Nanobody design against an ANTAR domain-containing protein

The target is an ANTAR domain-containing protein, and the sequence used may cover only one domain of it.

Target sequence: MERASHDSGDAADRLRELQKEVEQLKEAVTSHAVVDQAIGMVVALGRITPEQGWTVLKEVSQHTNTKLRHVAELVLAWGGGTGEMPEEIRAELEKALGRCGPTQIPGTPQE

The site is mostly helical. Target residues L45, W78, L93 and L97 offer a hydrophobic surface, with G46 and G98 leaving backbone exposed nearby. The target's R90, E94, K95 and R99 supply charge, and its loop from P102 to I105 extends the site.

Starting nanobody: QVQLVESGGGLVQPGGSLRLSCAASGFILYERGVNWYRQVPGQGLEWVTSITIKGETDYADSVKGRFTVSRDNPKSTVSLQMNSLKPEDTGVYYCMALDFTYIILFHWGQGTQVTVSS

Co-folded model of the target and the binder:
Amino acid sequence: MERASHDSGDAADRLRELQKEVEQLKEAVTSHAVVDQAIGMVVALGRITPEQGWTVLKEVSQHTNTKLRHVAELVLAWGGGTGEMPEEIRAELEKALGRCGPTQIPGTPQE
Amino acid sequence: QVQLVESGGGLVQPGGSLRLSCAASGFILYERGVNWYRQVPGQGLEWVTSITIKGETDYADSVKGRFTVSRDNPKSTVSLQMNSLKPEDTGVYYCMALDFTYIILFHWGQGTQVTVSS
Repeated sequence: MERASHDSGDAADRLRELQKEVEQLKEAVTSHAVVDQAIGMVVALGRITPEQGWTVLKEVSQHTNTKLRHVAELVLAWGGGTGEMPEEIRAELEKALGRCGPTQIPGTPQE
Repeated sequence: QVQLVESGGGLVQPGGSLRLSCAASGFILYERGVNWYRQVPGQGLEWVTSITIKGETDYADSVKGRFTVSRDNPKSTVSLQMNSLKPEDTGVYYCMALDFTYIILFHWGQGTQVTVSS
């Protein structure tokens, strides 16, 4: 006698749900990595803190209604010399860098 | 050599006005966004306002409606008109030009003192 179809259906449903969750977690990990890379690039290029780099990217994302991962991809392409930023993204990045970037008192050497 | 110089600071009574200026030498200011910051002794740096390359402006909530930033590109200057000044506006005001073509580079001025006191 094969297993009751209800039992087989429950196991198949759970497997599909677990597979979906795994796919979602893998995507989340990848997205975080891209954002972290973009933060690191902005930190290095702008000599700002990682927290400020995060805030800059988040503000650009919010003000342009663009997914944070996509903002990060655009920043990485621009910083790596492989792409230009859309004007709307560049303008918002410029504004966010001014608002959120500087923490140093002017005249303090950054050697 | 790249330089930014702020001017126009001074002592003013509450409710008064001052106009600060930020002038560049050694580079072209109209190719850069400009930001103004202020610092009260013993406190951190506070962003005040920005003006982009294309002339778009933004203001901190604490100064909206009282301060106006503008640029005079032929003269390579940016100005900050400060009206209805309050004692809380007292501090050293700095301009910063943001170079954003190949790297992110902040060019700072030396600062100008603004004191609002009766």

Positions are numbered sequentially along each chain, without an antibody numbering scheme. All structures here are predictions, and the binding outcomes are computed from them rather than measured.

At the start, the nanobody's CDR3 covers the hydrophobic surface with L98, F100, I103 and I104. CDR1 and CDR2 meet the charged residues, while the framework lies against the target's loop. This design is the current lead until another improves on it, and every edit is made to the nanobody.

The first design, G33E/F100Y, is predicted to impair binding. In the current lead, the backbone of CDR1 residue G33 hydrogen bonds to target E94, and CDR3 residue F100 rests on target W78, R90, L93 and L97. The variant cannot be placed reliably, so its contacts are unknown. A glutamate near E94 could be repelled, and a tyrosine hydroxyl could be costly to bury, but the two effects cannot be separated. Neither edit is kept.

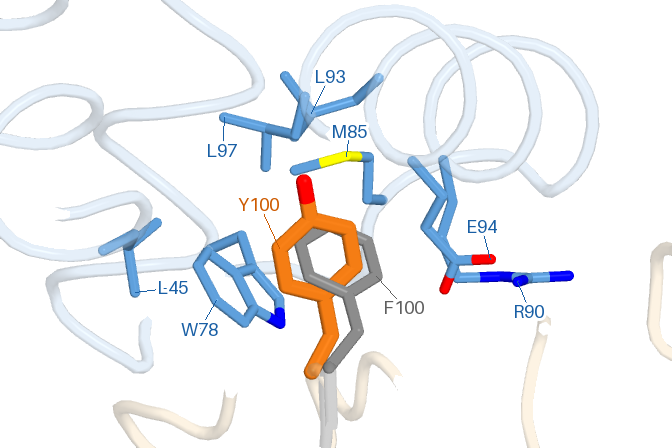
F100Y is shown near target W78, R90, L93 and L97, with the old side chain gray, the new one orange and target residues blue. Only one of the repeated predictions is pictured each time, with dashes for its possible hydrogen bonds; the text goes by what most predictions agree on, which may be fewer bonds.

T52L/I104L leaves predicted binding about the same. In CDR2, leucine at 52 lies against target E94 and K95 just as threonine does. In CDR3, I104 touches target L45, G46, W78 and L97, whereas the differently branched leucine retains only L45. Small gains elsewhere, including nanobody F106 reaching target L45, may compensate. The current lead stands.

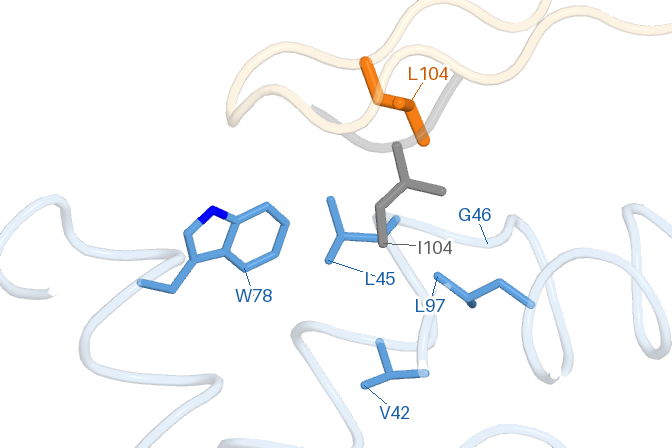
I104L is shown with target V42, L45, G46, W78 and L97.

I53N/L98R/I104V also makes little predicted difference to binding. CDR2 position 53 is marginal to the interface with either side chain. At CDR3 position 98, arginine gives up leucine's contact with target E94, stays against L97 and hydrogen bonds to the backbone of L45 and G46. The shorter V104 loses isoleucine's packing and only grazes target A44 and R47. The nanobody shifts on the target, perhaps trading hydrophobic contact for polar bonds, and the edits are dropped.

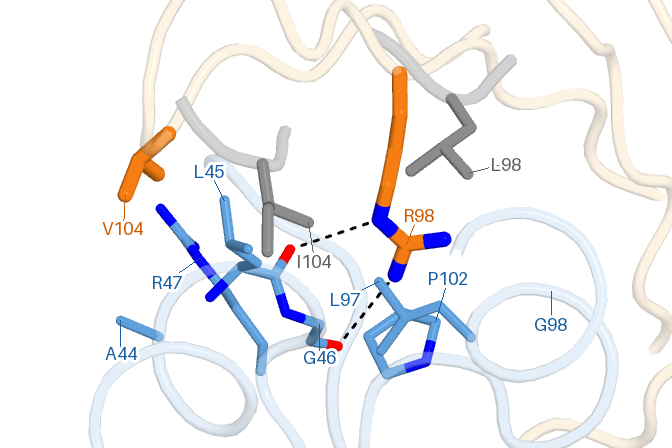
I104V and L98R are shown with target L45, G46, R47 and L97.

G33N, on its own, is predicted to improve binding. Asparagine preserves the backbone hydrogen bond to target E94 and adds side-chain contact that glycine cannot offer. Nanobody Y37 gains a hydrogen bond to the backbone of target R99, although CDR2 loses some packing on E94 and K95. A modest, neutral polar side chain appears to suit this charged edge, and the design becomes the current lead.

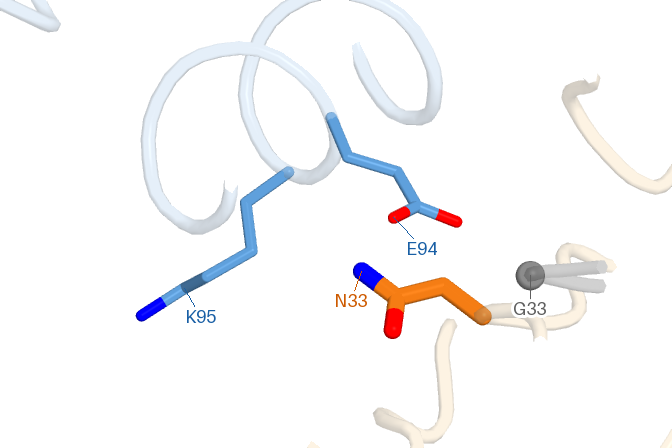
G33N is shown beside target E94 and K95.

N33H/F100V is predicted to impair binding. Histidine still touches target E94, but the backbone hydrogen bond from position 33 is gone, as is the bond from nanobody Y37 to target R99. Valine at 100 keeps R90 and E94, loses phenylalanine's packing on W78 and L93, and forms a backbone hydrogen bond to W78. Either edit could account for the decline, and both are set aside.

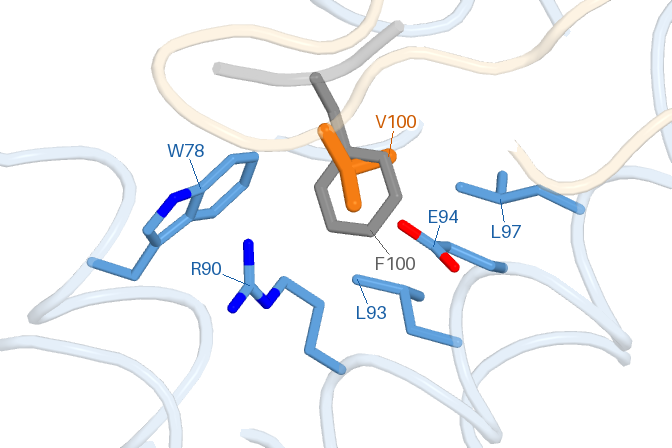
F100V is shown with target W78, R90, L93, E94 and L97.

With D58E, predicted binding is essentially unchanged. This CDR2 position forms a salt bridge with target R99 as either aspartate or glutamate, so the extra methylene seems to add nothing useful. The current lead keeps D58.

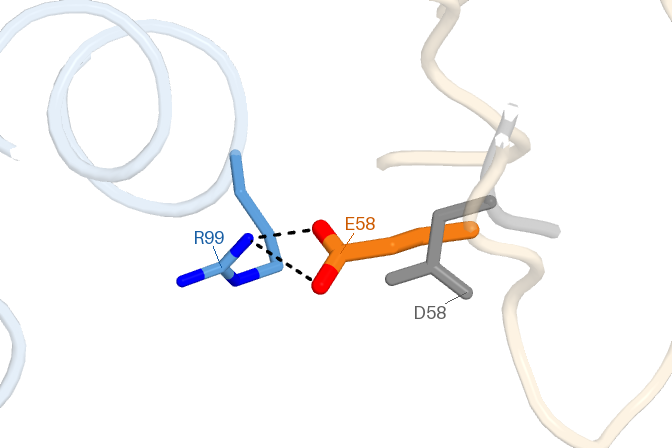
D58E is shown opposite target R99.

D99R/I103T, both in CDR3, is predicted to improve binding. The nanobody's D99 has no consistent partner, while arginine there forms a salt bridge with target E94, despite also coming close to the positive R90. Threonine at 103 only brushes target L45 and W78, giving up isoleucine's packing on L45. Nanobody F100 gains contact with target M85 and a backbone hydrogen bond to E94, while N33 loses its hold on E94. The new salt bridge is the likeliest source of the gain, though neither edit is tested alone. Both pass into the current lead.

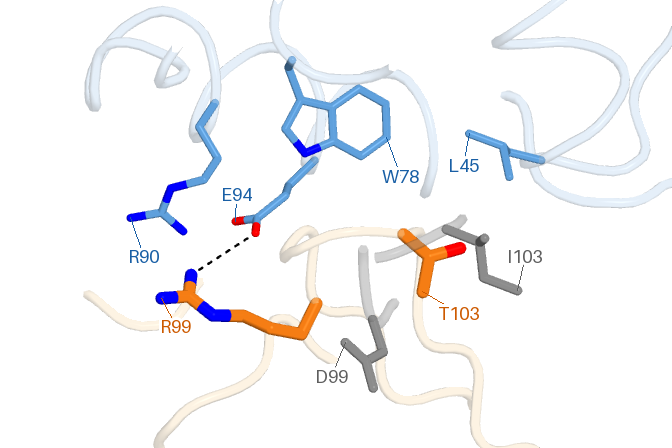
D99R and I103T are shown with target L45, W78, R90 and E94.

F100L has no clear effect on predicted binding. Leucine keeps target W78, R90, L93 and E94, exchanges M85 for L97, and adds a backbone hydrogen bond to R90. Meanwhile, nanobody T101 loses its backbone bond to target W78, and I104 leaves L45. This suggests that position 100 does not need an aromatic ring, but F100 stays in the current lead.

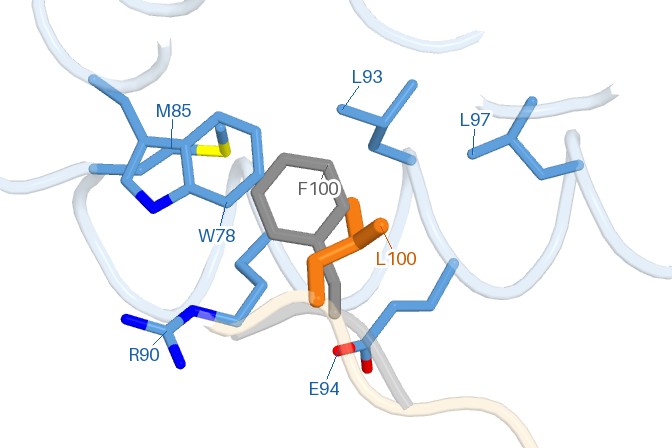
F100L is shown among target W78, M85, R90, L93, E94 and L97.

For N33S/N35G/F100Y, the prediction is severely impaired binding. In the current lead, N33 only skims target E94 and K95, N35 in CDR1 rests on target G98, and F100 sits against the hydrophobic surface. The variant has no dependable binding pose. Glycine removes the side chain that meets G98, and tyrosine again brings a hydroxyl toward nonpolar residues. Both tyrosine designs so far lack a reliable pose, which casts suspicion on that edit, though each carries other changes. All three edits are discarded.

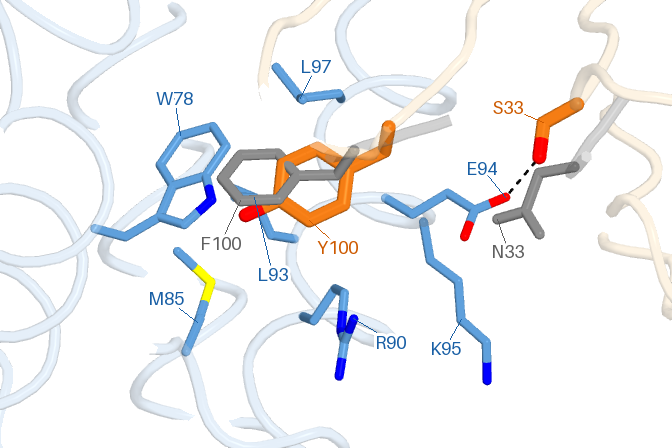
F100Y and N33S are shown with target W78, L93, E94 and K95.

Y30R/F100V/T101S is predicted to improve binding greatly. CDR1 position 30 makes no lasting contact before or after. V100 loses target M85 but holds W78, R90, L93 and E94, along with the backbone hydrogen bond to E94. Its CDR3 neighbor S101 keeps threonine's backbone bond to W78. Elsewhere, nanobody I104 gains target G46 and F106 gains R47.

These small changes do not explain so large a gain, and no one edit can take the credit. Valine does keep packing on W78 and L93 that it lost in N33H/F100V, so its fit probably depends on the surrounding residues. This design takes over as the current lead.

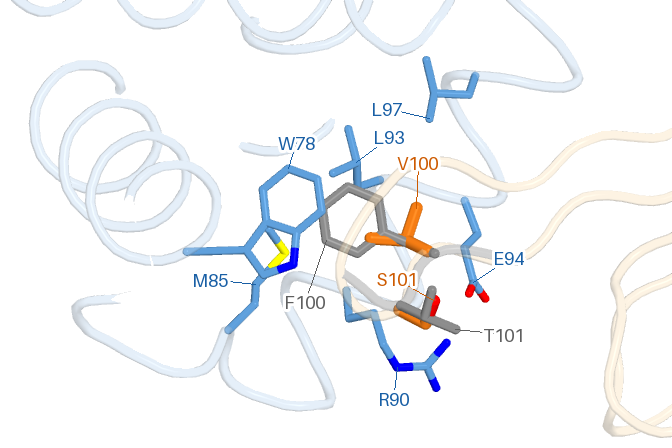
F100V and T101S are shown with target W78, R90, L93 and E94.

D58E, made in this new background, again leaves predicted binding where it was. Both acids pair with target R99, suggesting that the exact length of the side chain matters little. D58 remains.

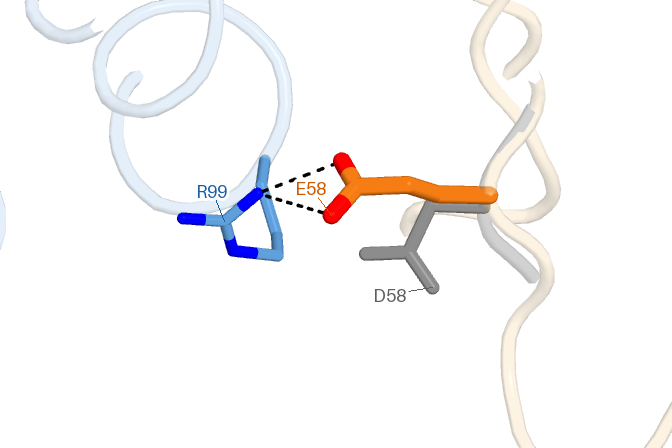
D58E is shown with target R99.

D58E/F106K is predicted to neither improve nor impair binding. The salt bridge to target R99 persists. In CDR3, F106 lies against target G46, R47 and T103, and lysine replaces that packing with a hydrogen bond to the G46 backbone. Framework residue L45 of the nanobody picks up target P102, while its W108 loses target I105. Neither edit is adopted.

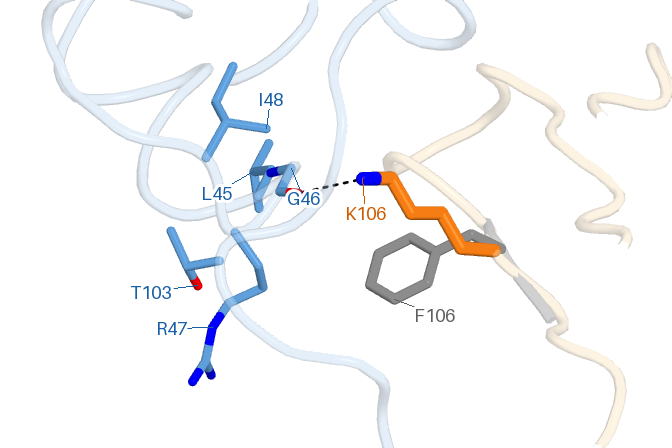
F106K is shown near target G46, R47 and T103.

F106K alone yields no appreciable change in predicted binding. Lysine again bonds to the backbone of target G46, and nanobody L45 again reaches target P102. With the edit isolated, these contacts appear to be a fair exchange for the ring's packing. The current lead retains F106.

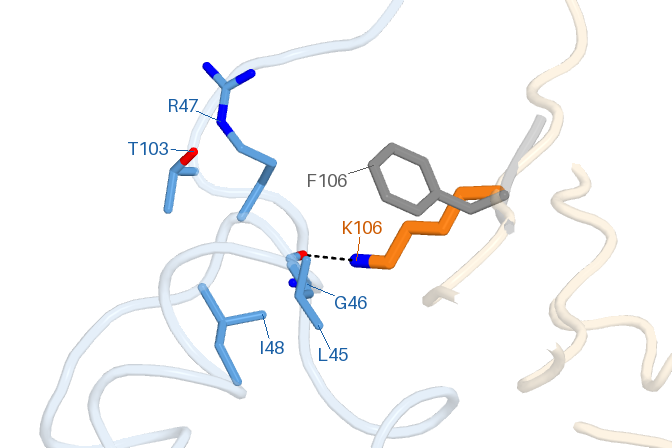
F106K is shown with target L45, G46, R47, I48 and T103.

Predicted binding also holds steady with I28A/L105I/F106K. Nanobody positions 28 in CDR1 and 105 in CDR3 have no regular contact with the target in either form, and K106 repeats its bond to target G46. The design behaves like F106K alone, and the current lead is unchanged.

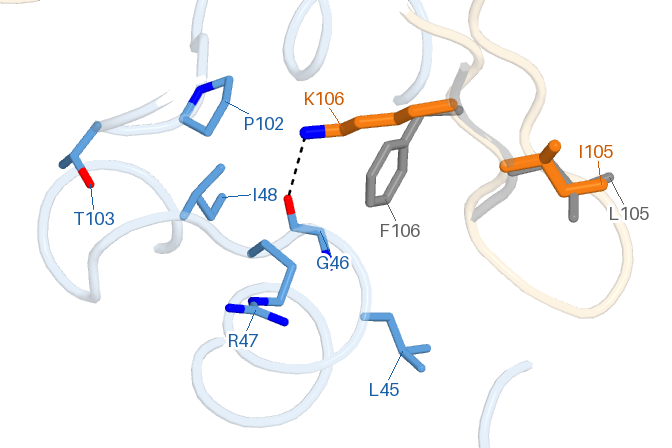
F106K and L105I are shown with target G46, R47, P102 and T103.

N33Q/L98W/R99D is predicted to impair binding sharply. Glutamine at 33 gains a hydrogen bond to the backbone of target E94, but tryptophan at 98 keeps only L97 of leucine's partners, and nanobody I104 loses target G46 and L97. At nanobody position 99, the salt bridge with E94 gives way to an aspartate close to that same acid. Charge repulsion and a bulky ring disturbing CDR3 are both plausible causes. The edits are not carried forward.

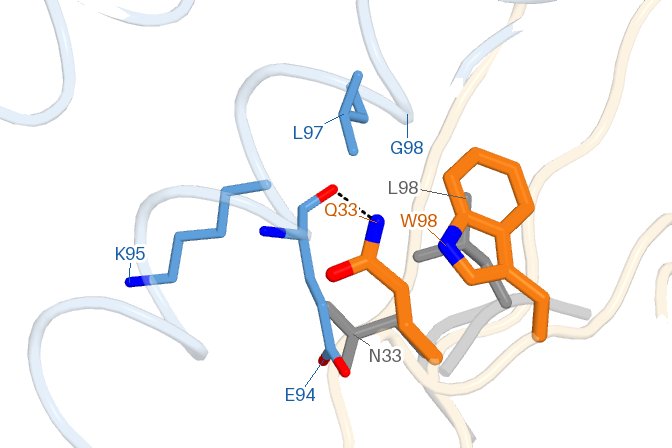
L98W and N33Q are shown with target E94, K95, L97 and G98.

N33H/L98Y/R99V likewise brings a large predicted impairment of binding. H33 hydrogen bonds to target E94 and Y98 to its backbone, but Y98 loses leucine's contact with L97, and V99 hardly reaches E94. Nanobody V100 also loses target L93, and I104 loses G46. No acid is introduced here, so repulsion alone cannot explain both this design and the previous one. They share the loss of arginine at 99, an aromatic at 98 and a larger residue at 33, and the added hydrogen bonds evidently do not make up for those changes. The current lead stays.

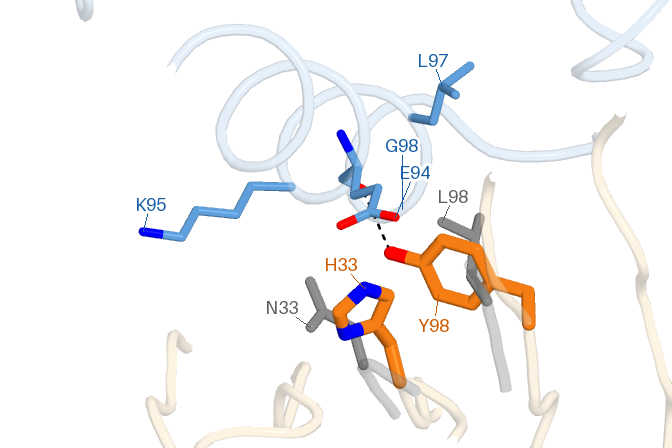
L98Y and N33H are shown beside target E94, K95, L97 and G98.

The best design overall carries Y30R/G33N/D99R/F100V/T101S/I103T. It has a confidently modelled interface and is predicted to bind far better than the starting nanobody.

Final nanobody: QVQLVESGGGLVQPGGSLRLSCAASGFILRERNVNWYRQVPGQGLEWVTSITIKGETDYADSVKGRFTVSRDNPKSTVSLQMNSLKPEDTGVYYCMALRVSYTILFHWGQGTQVTVSS

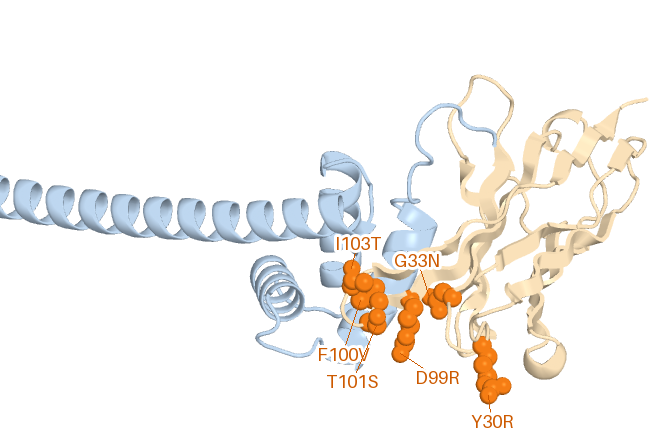
The final complex is shown with the target pale blue, the nanobody pale orange and the side chains that differ from the start as orange spheres.

The predictions favor a CDR3 that combines aliphatic packing with a positive charge directed at target E94. On the nanobody, that means arginine at 99, leucine at 98 against target E94 and L97, and a nonpolar residue at 100 against W78 and L93. Valine serves at 100 in the best design, alongside S101, whose backbone bonds to W78. I104 covers target L45, G46 and L97, although other aliphatic residues were tolerated there in the starting background.

Around this core, the favored nanobody has asparagine at 33, either acid at 58 for target R99, and either phenylalanine or lysine at 106 beside target G46. Its N35, Y37, W47, Y94 and W108 support the target stretch from G98 to I105, though their individual importance is untested. The predictions argue against tyrosine at nanobody position 100, glutamate at 33, and replacing the arginine at 99 while putting an aromatic at 98, with the caution that each was seen only alongside other edits.